Target, a HEAT repeat domain-containing protein from the FCB group: MDNNELIQLIRDKQWDDVIENILSCDDNEVFKFALSQKDCPEIIILDLWQALDPDVRILVAKHPNTPMSVLKSMVHSDNDPKVRRIASKSYHMRRRSD

Starting nanobody, numbered sequentially along its chain: QVQLQESGGGLVQPGGSLRLSCAASGFTFSKYNLRWYRQAPGEEREFVAFINKDSSIINYADSVKGRFTISRDNGKNTLYLQMNSLKPEDTAVYFCVAGRLGEPQSWGQGTQVTVSS

Predicted complex (target, then binder):
Amino acid sequence: MDNNELIQLIRDKQWDDVIENILSCDDNEVFKFALSQKDCPEIIILDLWQALDPDVRILVAKHPNTPMSVLKSMVHSDNDPKVRRIASKSYHMRRRSD
Amino acid sequence: QVQLQESGGGLVQPGGSLRLSCAASGFTFSKYNLRWYRQAPGEEREFVAFINKDSSIINYADSVKGRFTISRDNGKNTLYLQMNSLKPEDTAVYFCVAGRLGEPQSWGQGTQVTVSS
């Protein structure tokens, strides 16, 4: 499945098909597009939060569906200081909302 | 080639327990995130549980929380699913799934779990 087909599946909200195919993609722009969608499933986020590109990880840290356990791990262990700062902000904002 | 083989399925009464295993070969097991999915007849595949490569992140579907426990032994290249308090609605074929960025997901052949009185 090529990158344009994945983008179209994301636009069409066909998340089950996206879940099955997104890991075979090697294009960070596809990952960023998926993570730009508010309804991006948690299961996709669980695959992408350790992406090599820190811009992908920043989008994970900002995403409303990112599990709190992932945010904690990013705050503690991510090697990019911007990712750690953003994950910390998201973590504390969600604790206040809860 | 990535190879995954599930085992431990069977017939069990409601309230019973089963432990599923998934033996892995053909890849560096400790570098992969692992999942269990299940599929009941006529239904779409359903996420059950996730464990990342060093077990620091674990996630469950709401329908199995508190009853199922995912674990992995990277020394034995094996993924586990402990299923307790089984219900008829847990009846399905259970699949082991391995993935990491840059590679297609790899699926096992599945093991049947039947919960029936």

All structures and outcomes here are computed rather than measured, and real binding may differ.

## Variant 1: positions 50, 56 and 103

What happens when the starting binder takes Phe50Tyr and Ser56Asp in CDR2, together with Glu103Phe in CDR3?

Prediction: The combination is strongly favored by the calculation and becomes the working design. The starting binder has no reliable placement on the target, but this variant does. Tyr50 rests against target Leu46 and hydrogen bonds to its backbone, which a phenylalanine side chain cannot do. Asp56 makes no consistent contact, and Phe103 only grazes target Leu23 and Ser24. Because the mutations arrive together, none can be credited alone.

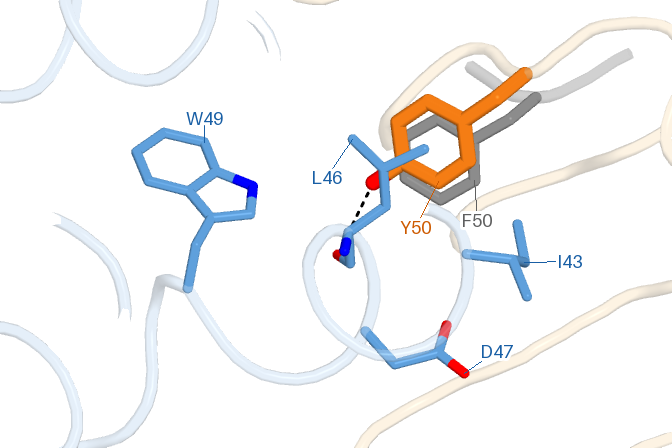
Phe50Tyr is shown with the old side chain in gray, the new one in orange, and target Ile43, Leu46, Asp47 and Trp49 in blue. In every panel, a dashed line is a polar contact in that particular model; a bond that most other predictions lack is treated as absent in the text.

## Variant 2: alanine at 35

How does the binder respond to Arg35Ala in CDR1?

Prediction: This mutation is expected to reduce affinity greatly, so Arg35 stays. The arginine lies against target Ile43 and forms a salt bridge with target Asp47. Alanine has neither the reach nor the charge for that role, and the binder no longer docks convincingly.

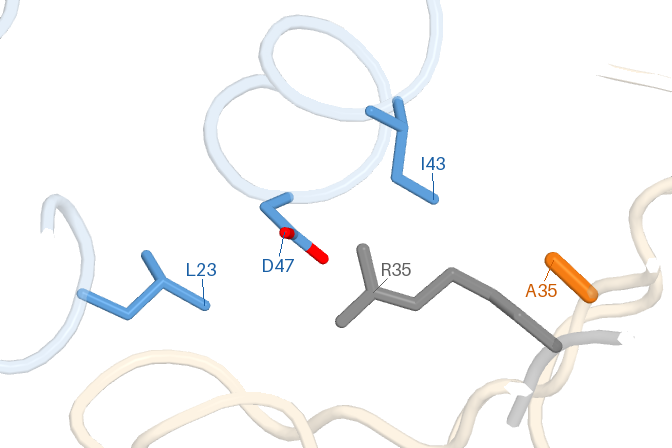
Arg35Ala is shown beside target Leu23, Ile43 and Asp47.

## Variant 3: arginine at 33

What does Asn33Arg, also in CDR1, do?

Prediction: The calculation strongly disfavors it, and it is dropped. Asn33 only brushes target Leu46, yet with arginine here the binder's placement becomes uncertain. Losing so light a contact explains little; the added bulk or positive charge may be the trouble.

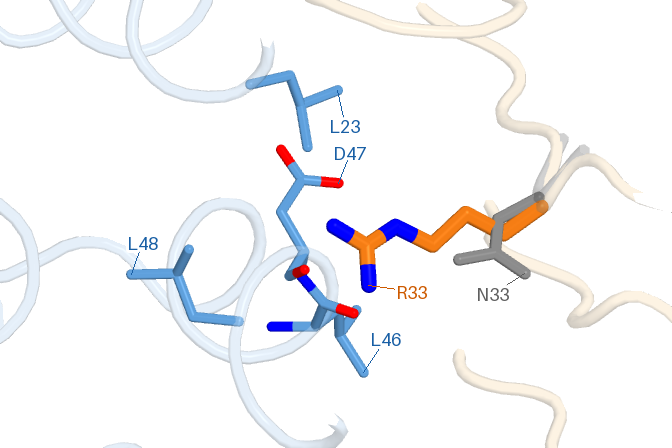
Asn33Arg is overlaid on the earlier pose, near target Leu23, Leu46, Asp47 and Leu48.

## Variant 4: aspartate at 35

What follows when Arg35Asp reverses a charge in CDR1?

Prediction: A large loss of affinity is expected, and the working design is unchanged. A negative side chain replaces the salt bridge partner of target Asp47, and no dependable binding arrangement emerges. Repulsion may contribute, but alanine also fares badly, so losing arginine could be explanation enough.

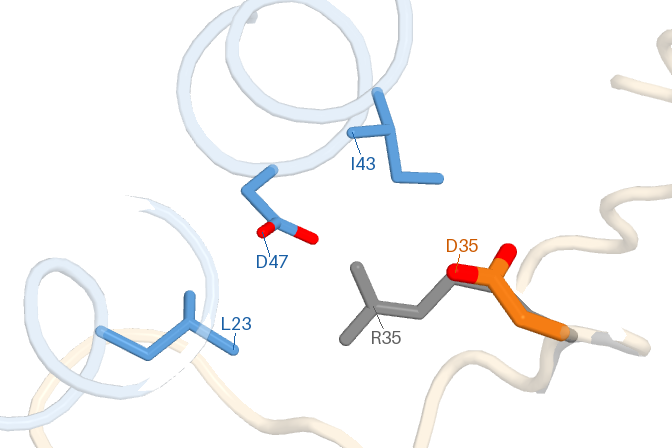
Arg35Asp is overlaid on the earlier pose, with target Leu23, Ile43 and Asp47.

## Variant 5: valine at 57

What is the effect of Ile57Val, which removes one carbon from a CDR2 side chain?

Prediction: It is expected to enhance affinity and joins the working design. Valine sits against the same target residues as isoleucine: Trp49, Ser69 and Val70. The differences appear nearby, where binder Tyr50 gains a hydrogen bond to target Trp49, binder Asn52 settles against that tryptophan, and binder Asp56 hydrogen bonds to target Ser73. The smaller side chain probably lets the whole loop fit more closely.

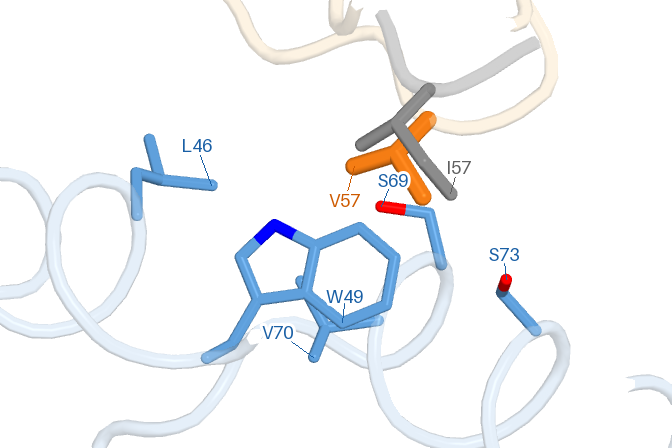
Ile57Val is shown among target Leu46, Trp49, Ser69, Val70 and Ser73.

## Variant 6: asparagine at 54

How does Asp54Asn, which neutralizes a CDR2 charge, fare?

Prediction: It is strongly disfavored by the calculation, and Asp54 is retained. Aspartate makes only glancing contact with target Gln50, while asparagine has no lasting partner. These contacts do not explain so large an effect.

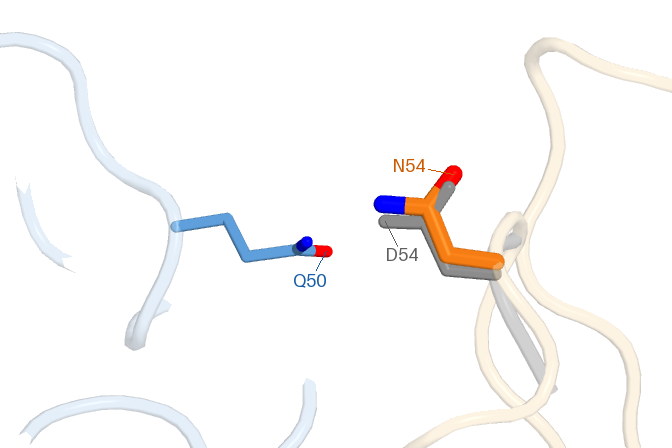
Asp54Asn is shown next to target Gln50.

## Variant 7: positions 35, 56 and 103

What comes of combining Arg35Tyr, Asp56Tyr and Phe103Ile, one in each CDR?

Prediction: Together they are expected to reduce affinity sharply, and none is kept. Tyr35 still meets target Ile43, but offers target Asp47 a hydrogen bond in place of a salt bridge. Tyr56 loses aspartate's hydrogen bond to target Ser73. Both Phe103 and Ile103 make a backbone hydrogen bond with target Leu23 in this comparison. The lost salt bridge is a plausible cause, though the mutations' effects cannot be separated.

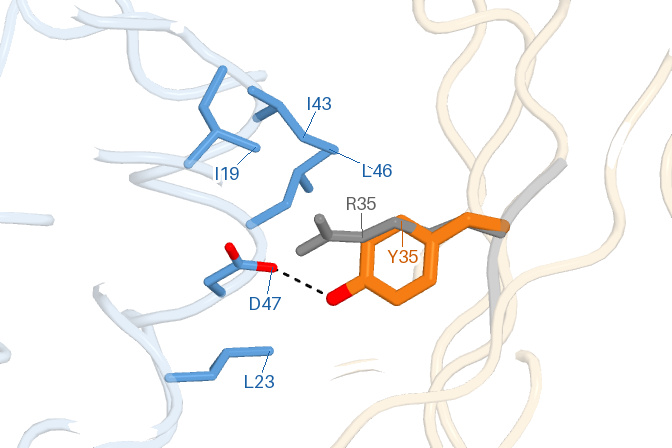
Arg35Tyr is shown with target Ile19, Leu23, Ile43, Leu46 and Asp47.

## Variant 8: lysine at 50

What happens when Tyr50Lys exchanges a CDR2 ring for a flexible, charged chain?

Prediction: The calculation heavily disfavors the exchange, so Tyr50 remains. Tyrosine covers target Leu46 and hydrogen bonds to its backbone and to target Trp49. With lysine, the binder cannot be placed reliably. Lysine can donate hydrogen bonds too, but presumably suits this largely nonpolar patch poorly.

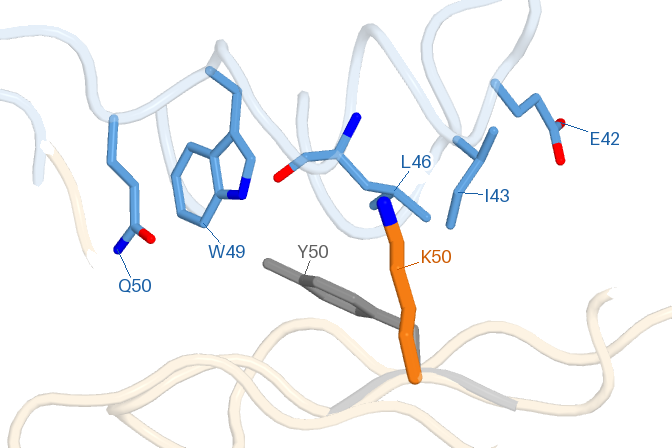
Tyr50Lys is overlaid on the earlier pose, beside target Glu42, Ile43, Leu46, Trp49 and Gln50.

## Variant 9: threonine at 101

How does Leu101Thr in CDR3 affect the design?

Prediction: Affinity is expected to fall steeply, and the mutation is set aside. Leucine nestles among target Leu23, Phe31 and Ala51, whereas threonine reaches only Phe31. The shorter, more polar side chain seems to leave this hydrophobic site underfilled.

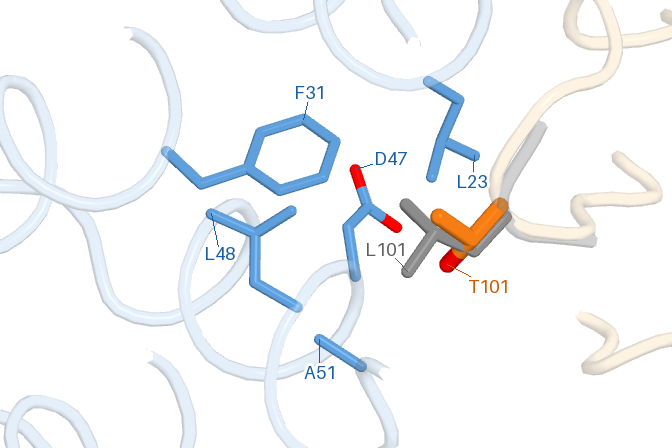
Leu101Thr is shown with target Leu23, Phe31, Asp47, Leu48 and Ala51.

## Variant 10: arginine at 105

What does a positive charge in CDR3, introduced by Gln105Arg, do?

Prediction: The mutation is favored by the calculation and is carried forward. Like glutamine, arginine hydrogen bonds to the backbone of target Ile19 and leans on target Leu23. It also packs against Ile19 and forms a salt bridge with target Asp47. The benefit likely comes from adding a complementary charge while preserving the existing contacts.

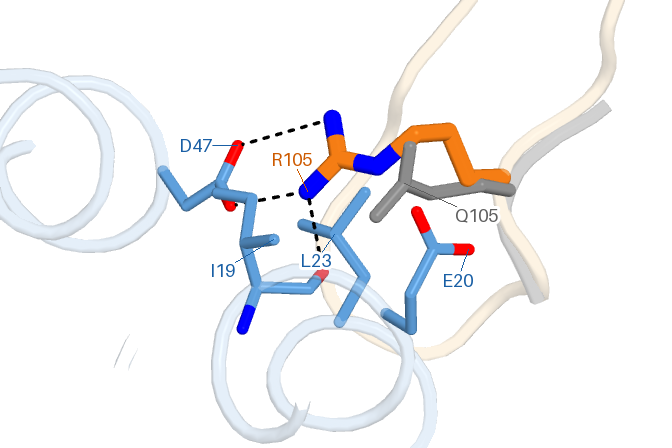
Gln105Arg is shown beside target Ile19, Glu20, Leu23 and Asp47.

## Variant 11: isoleucine at 57

With Arg105 in place, what is the effect of Val57Ile in CDR2?

Prediction: This reversal is strongly disfavored by the calculation, and Val57 stays. Either residue touches target Trp49, Ser69 and Val70. Binder Arg35 gains contact with target Ile43, but binder Asn33 and Tyr50 lose their hydrogen bonds to target Gln50 and Trp49, respectively, and binder Asn52 no longer rests on Trp49. Size at position 57 again appears to act through the surrounding residues.

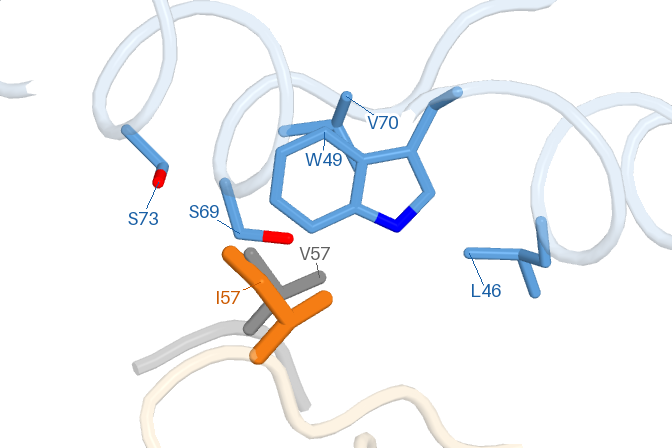
Val57Ile is shown among target Leu46, Trp49, Ser69, Val70 and Ser73.

## Variant 12: aspartate at 33

How does the binder respond to a negative charge in CDR1, from Asn33Asp?

Prediction: Enhanced affinity is expected, and the working design takes Asp33. The hydrogen bond to target Gln50 persists, and binder Tyr50 and Asn52 now bond to Gln50 as well. Phe47 in the binder's framework also gains contact with target Leu46. Given the result with arginine, this position seems to prefer a short hydrogen bond acceptor, which may help organize its neighbors around Gln50.

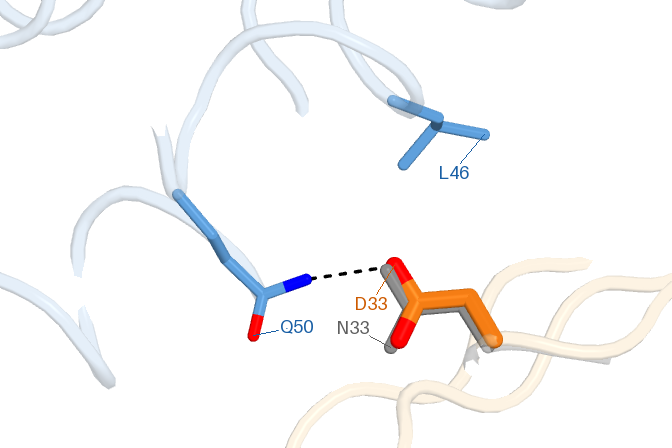
Asn33Asp is shown with target Leu46 and Gln50.

## Variant 13: tyrosine at 101

What follows when Leu101Tyr puts a larger side chain in CDR3?

Prediction: It is expected to reduce affinity substantially, so Leu101 is kept. Tyrosine still meets target Phe31 and Ala51 but misses target Leu23. Binder Tyr37 gains contact with target Ile43, while binder Arg35 loses its hydrogen bond to that residue's backbone. Both threonine and tyrosine give up Leu23, suggesting that leucine's shape and nonpolar character matter more than size alone.

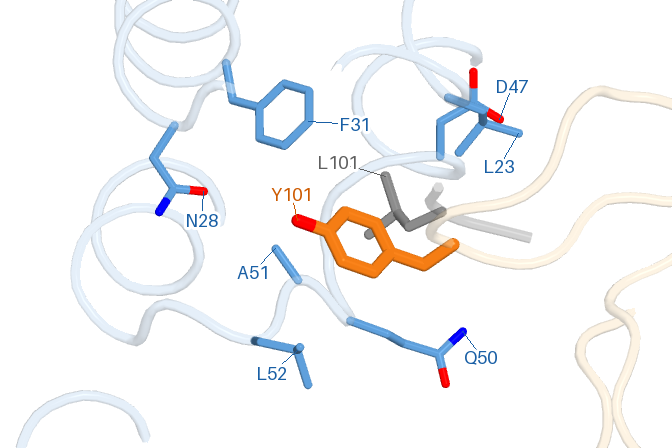
Leu101Tyr is shown amid target residues including Leu23, Phe31 and Ala51.

## Variant 14: phenylalanine at 50

What happens when Tyr50Phe removes a hydroxyl group from CDR2?

Prediction: The calculation strongly disfavors this mutation, and it is not adopted. Tyr50 lies on target Leu46 and hydrogen bonds to target Trp49 and Gln50. Phenylalanine preserves the ring, yet the binder loses its well-defined placement. This isolates one mutation from variant 1 and points to the hydroxyl as important in the working design.

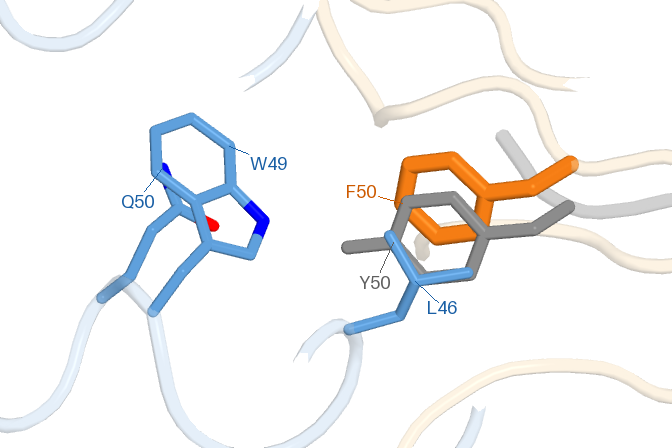
Tyr50Phe is shown beside target Leu46, Trp49 and Gln50.

## Variant 15: serine at 103

How does Phe103Ser, which puts a small polar residue in CDR3, fare?

Prediction: A large reduction in affinity is expected, and Phe103 remains. Although phenylalanine only skims target Leu23 and Ser24, the serine variant has no convincing docked position. The contacts do not account for this; the ring might instead support the loop's shape.

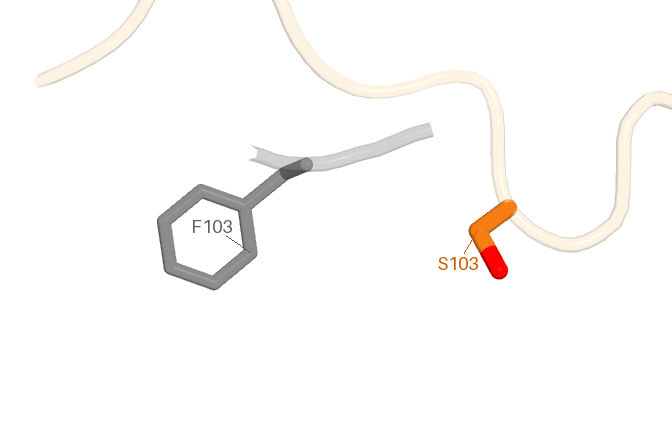
Phe103Ser is overlaid on the earlier pose, with no target residue near enough to be drawn.

## Variant 16: glutamate at 103

What does Phe103Glu, which restores the starting residue here, do?

Prediction: It is heavily disfavored by the calculation and is discarded. The binder shifts, and residue 103 leaves target Leu23 and Ser24 to graze target Leu46. Binder Asp33 and Arg35 lose their hydrogen bonds to target Gln50 and the Ile43 backbone, and binder Arg45 loses its salt bridge to target Glu20. Together with the serine result, this suggests that Phe103 helps maintain the binding arrangement in a way these polar residues cannot.

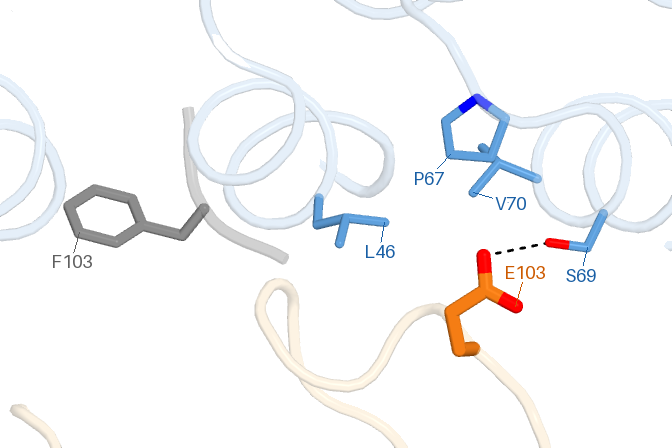
Phe103Glu is shown with the old binder overlaid on the new pose, near target Leu46, Pro67, Ser69 and Val70.

## Variant 17: serine at 59

What is the effect of shortening a polar CDR2 side chain with Asn59Ser?

Prediction: Affinity is expected to drop markedly, so Asn59 stays. Both residues hydrogen bond to target Glu42, but only asparagine also presses against target Pro67. The bond between binder Asp56 and target Ser73 disappears too. Asparagine's extra reach appears to matter alongside its polarity.

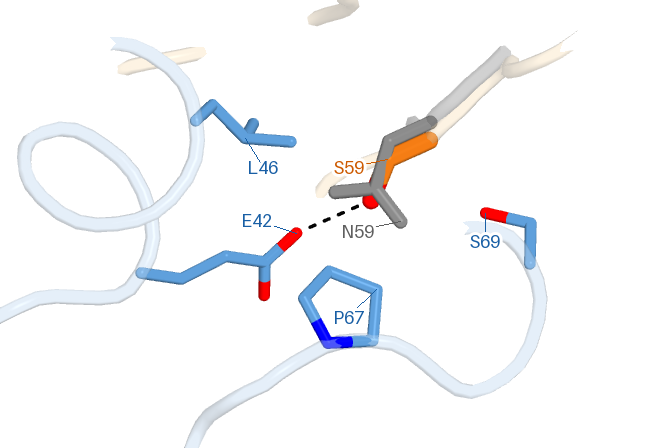
Asn59Ser is shown with target Glu42, Leu46, Pro67 and Ser69.

## Variant 18: methionine at 105

How does Arg105Met, which leaves a long but uncharged chain in CDR3, affect the design?

Prediction: The calculation disfavors it, and Arg105 is retained. Methionine keeps contact with target Leu23 but gives up the salt bridge to target Asp47, along with the packing and backbone hydrogen bond at target Ile19. Binder Arg35 also loses its bond to the target Ile43 backbone, and binder Phe47 parts from target Leu46. A long nonpolar chain apparently does only part of arginine's job.

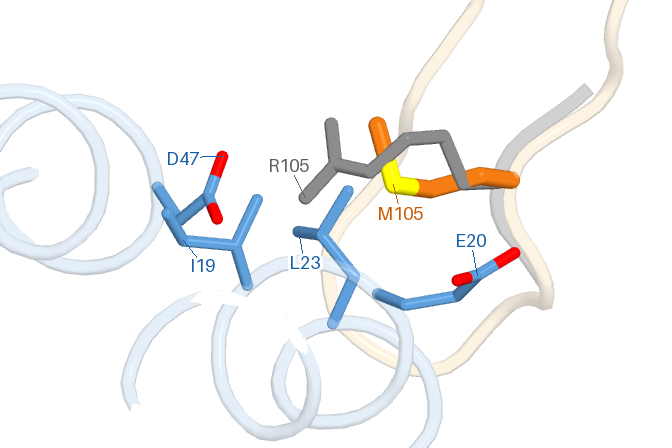
Arg105Met is shown beside target Ile19, Glu20, Leu23 and Asp47.

## Variant 19: positions 35, 103 and 104

What comes of joining Arg35Tyr in CDR1 with Phe103Ile and Pro104Phe in CDR3?

Prediction: The set is expected to reduce affinity greatly and is not carried forward. In the working design, Arg35 bonds to target Asp47 and the Ile43 backbone, Phe103 brushes target Leu23 and Ser24, and Pro104 just reaches Ser24. The variant has no reliable placement. Losing arginine fits the earlier results, and replacing proline may loosen the loop, but no single mutation can be blamed.

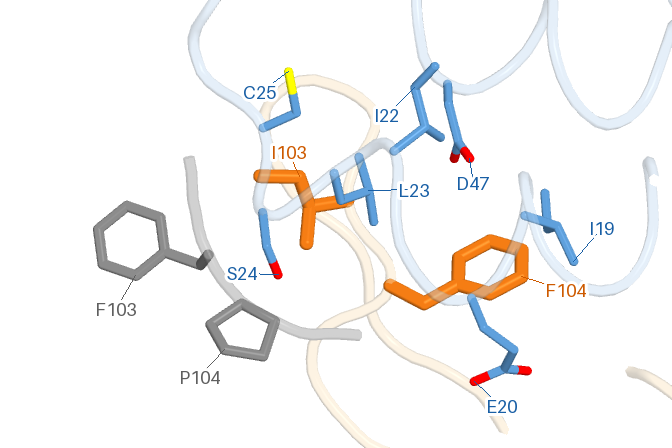
Phe103Ile and Pro104Phe are overlaid on the earlier pose, near target residues including Ile19, Glu20, Leu23 and Ser24.

## The resulting design and its lessons

The best design overall is variant 12, which carries Asn33Asp, Phe50Tyr, Ser56Asp, Ile57Val, Glu103Phe and Gln105Arg. The calculation strongly favors it over the start and predicts its interface with confidence.

Final sequence: QVQLQESGGGLVQPGGSLRLSCAASGFTFSKYDLRWYRQAPGEEREFVAYINKDSDVINYADSVKGRFTISRDNGKNTLYLQMNSLKPEDTAVYFCVAGRLGFPRSWGQGTQVTVSS

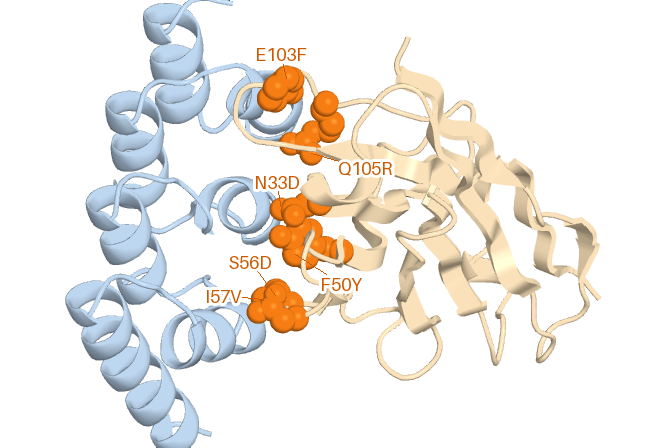
The final complex is shown with the target in pale blue, the binder in pale orange, and side chains that differ from the start as orange spheres.

The predictions favor a binder that meets the target's acidic residues with arginine. Binder Arg35 and Arg105 both pair with target Asp47 while hydrogen bonding to the target backbone. In the binder's framework, Arg45 pairs with target Glu20 and Trp107 rests against it, while Glu44 sits near the like charge of target Asp16; these positions are untested.

Around target Leu46, Trp49 and Gln50, the favored binder combines packing with hydrogen bonds. It has tyrosine at 50, hydroxyl included, and a short acidic residue at 33, supported by Phe47, Asn52 and Lys53. Shape guides the other choices: valine at 57 against target Trp49, Ser69 and Val70, asparagine at 59 spanning target Glu42 and Pro67, and leucine at 101 among target Leu23, Phe31 and Ala51.

The predictions argue against removing arginine from binder positions 35 or 105, adding it at 33, enlarging 57, shortening 59, or replacing Tyr50 or Leu101. They also favor keeping Asp54 and Phe103, so light contact with the target is no assurance that a binder residue is free to change.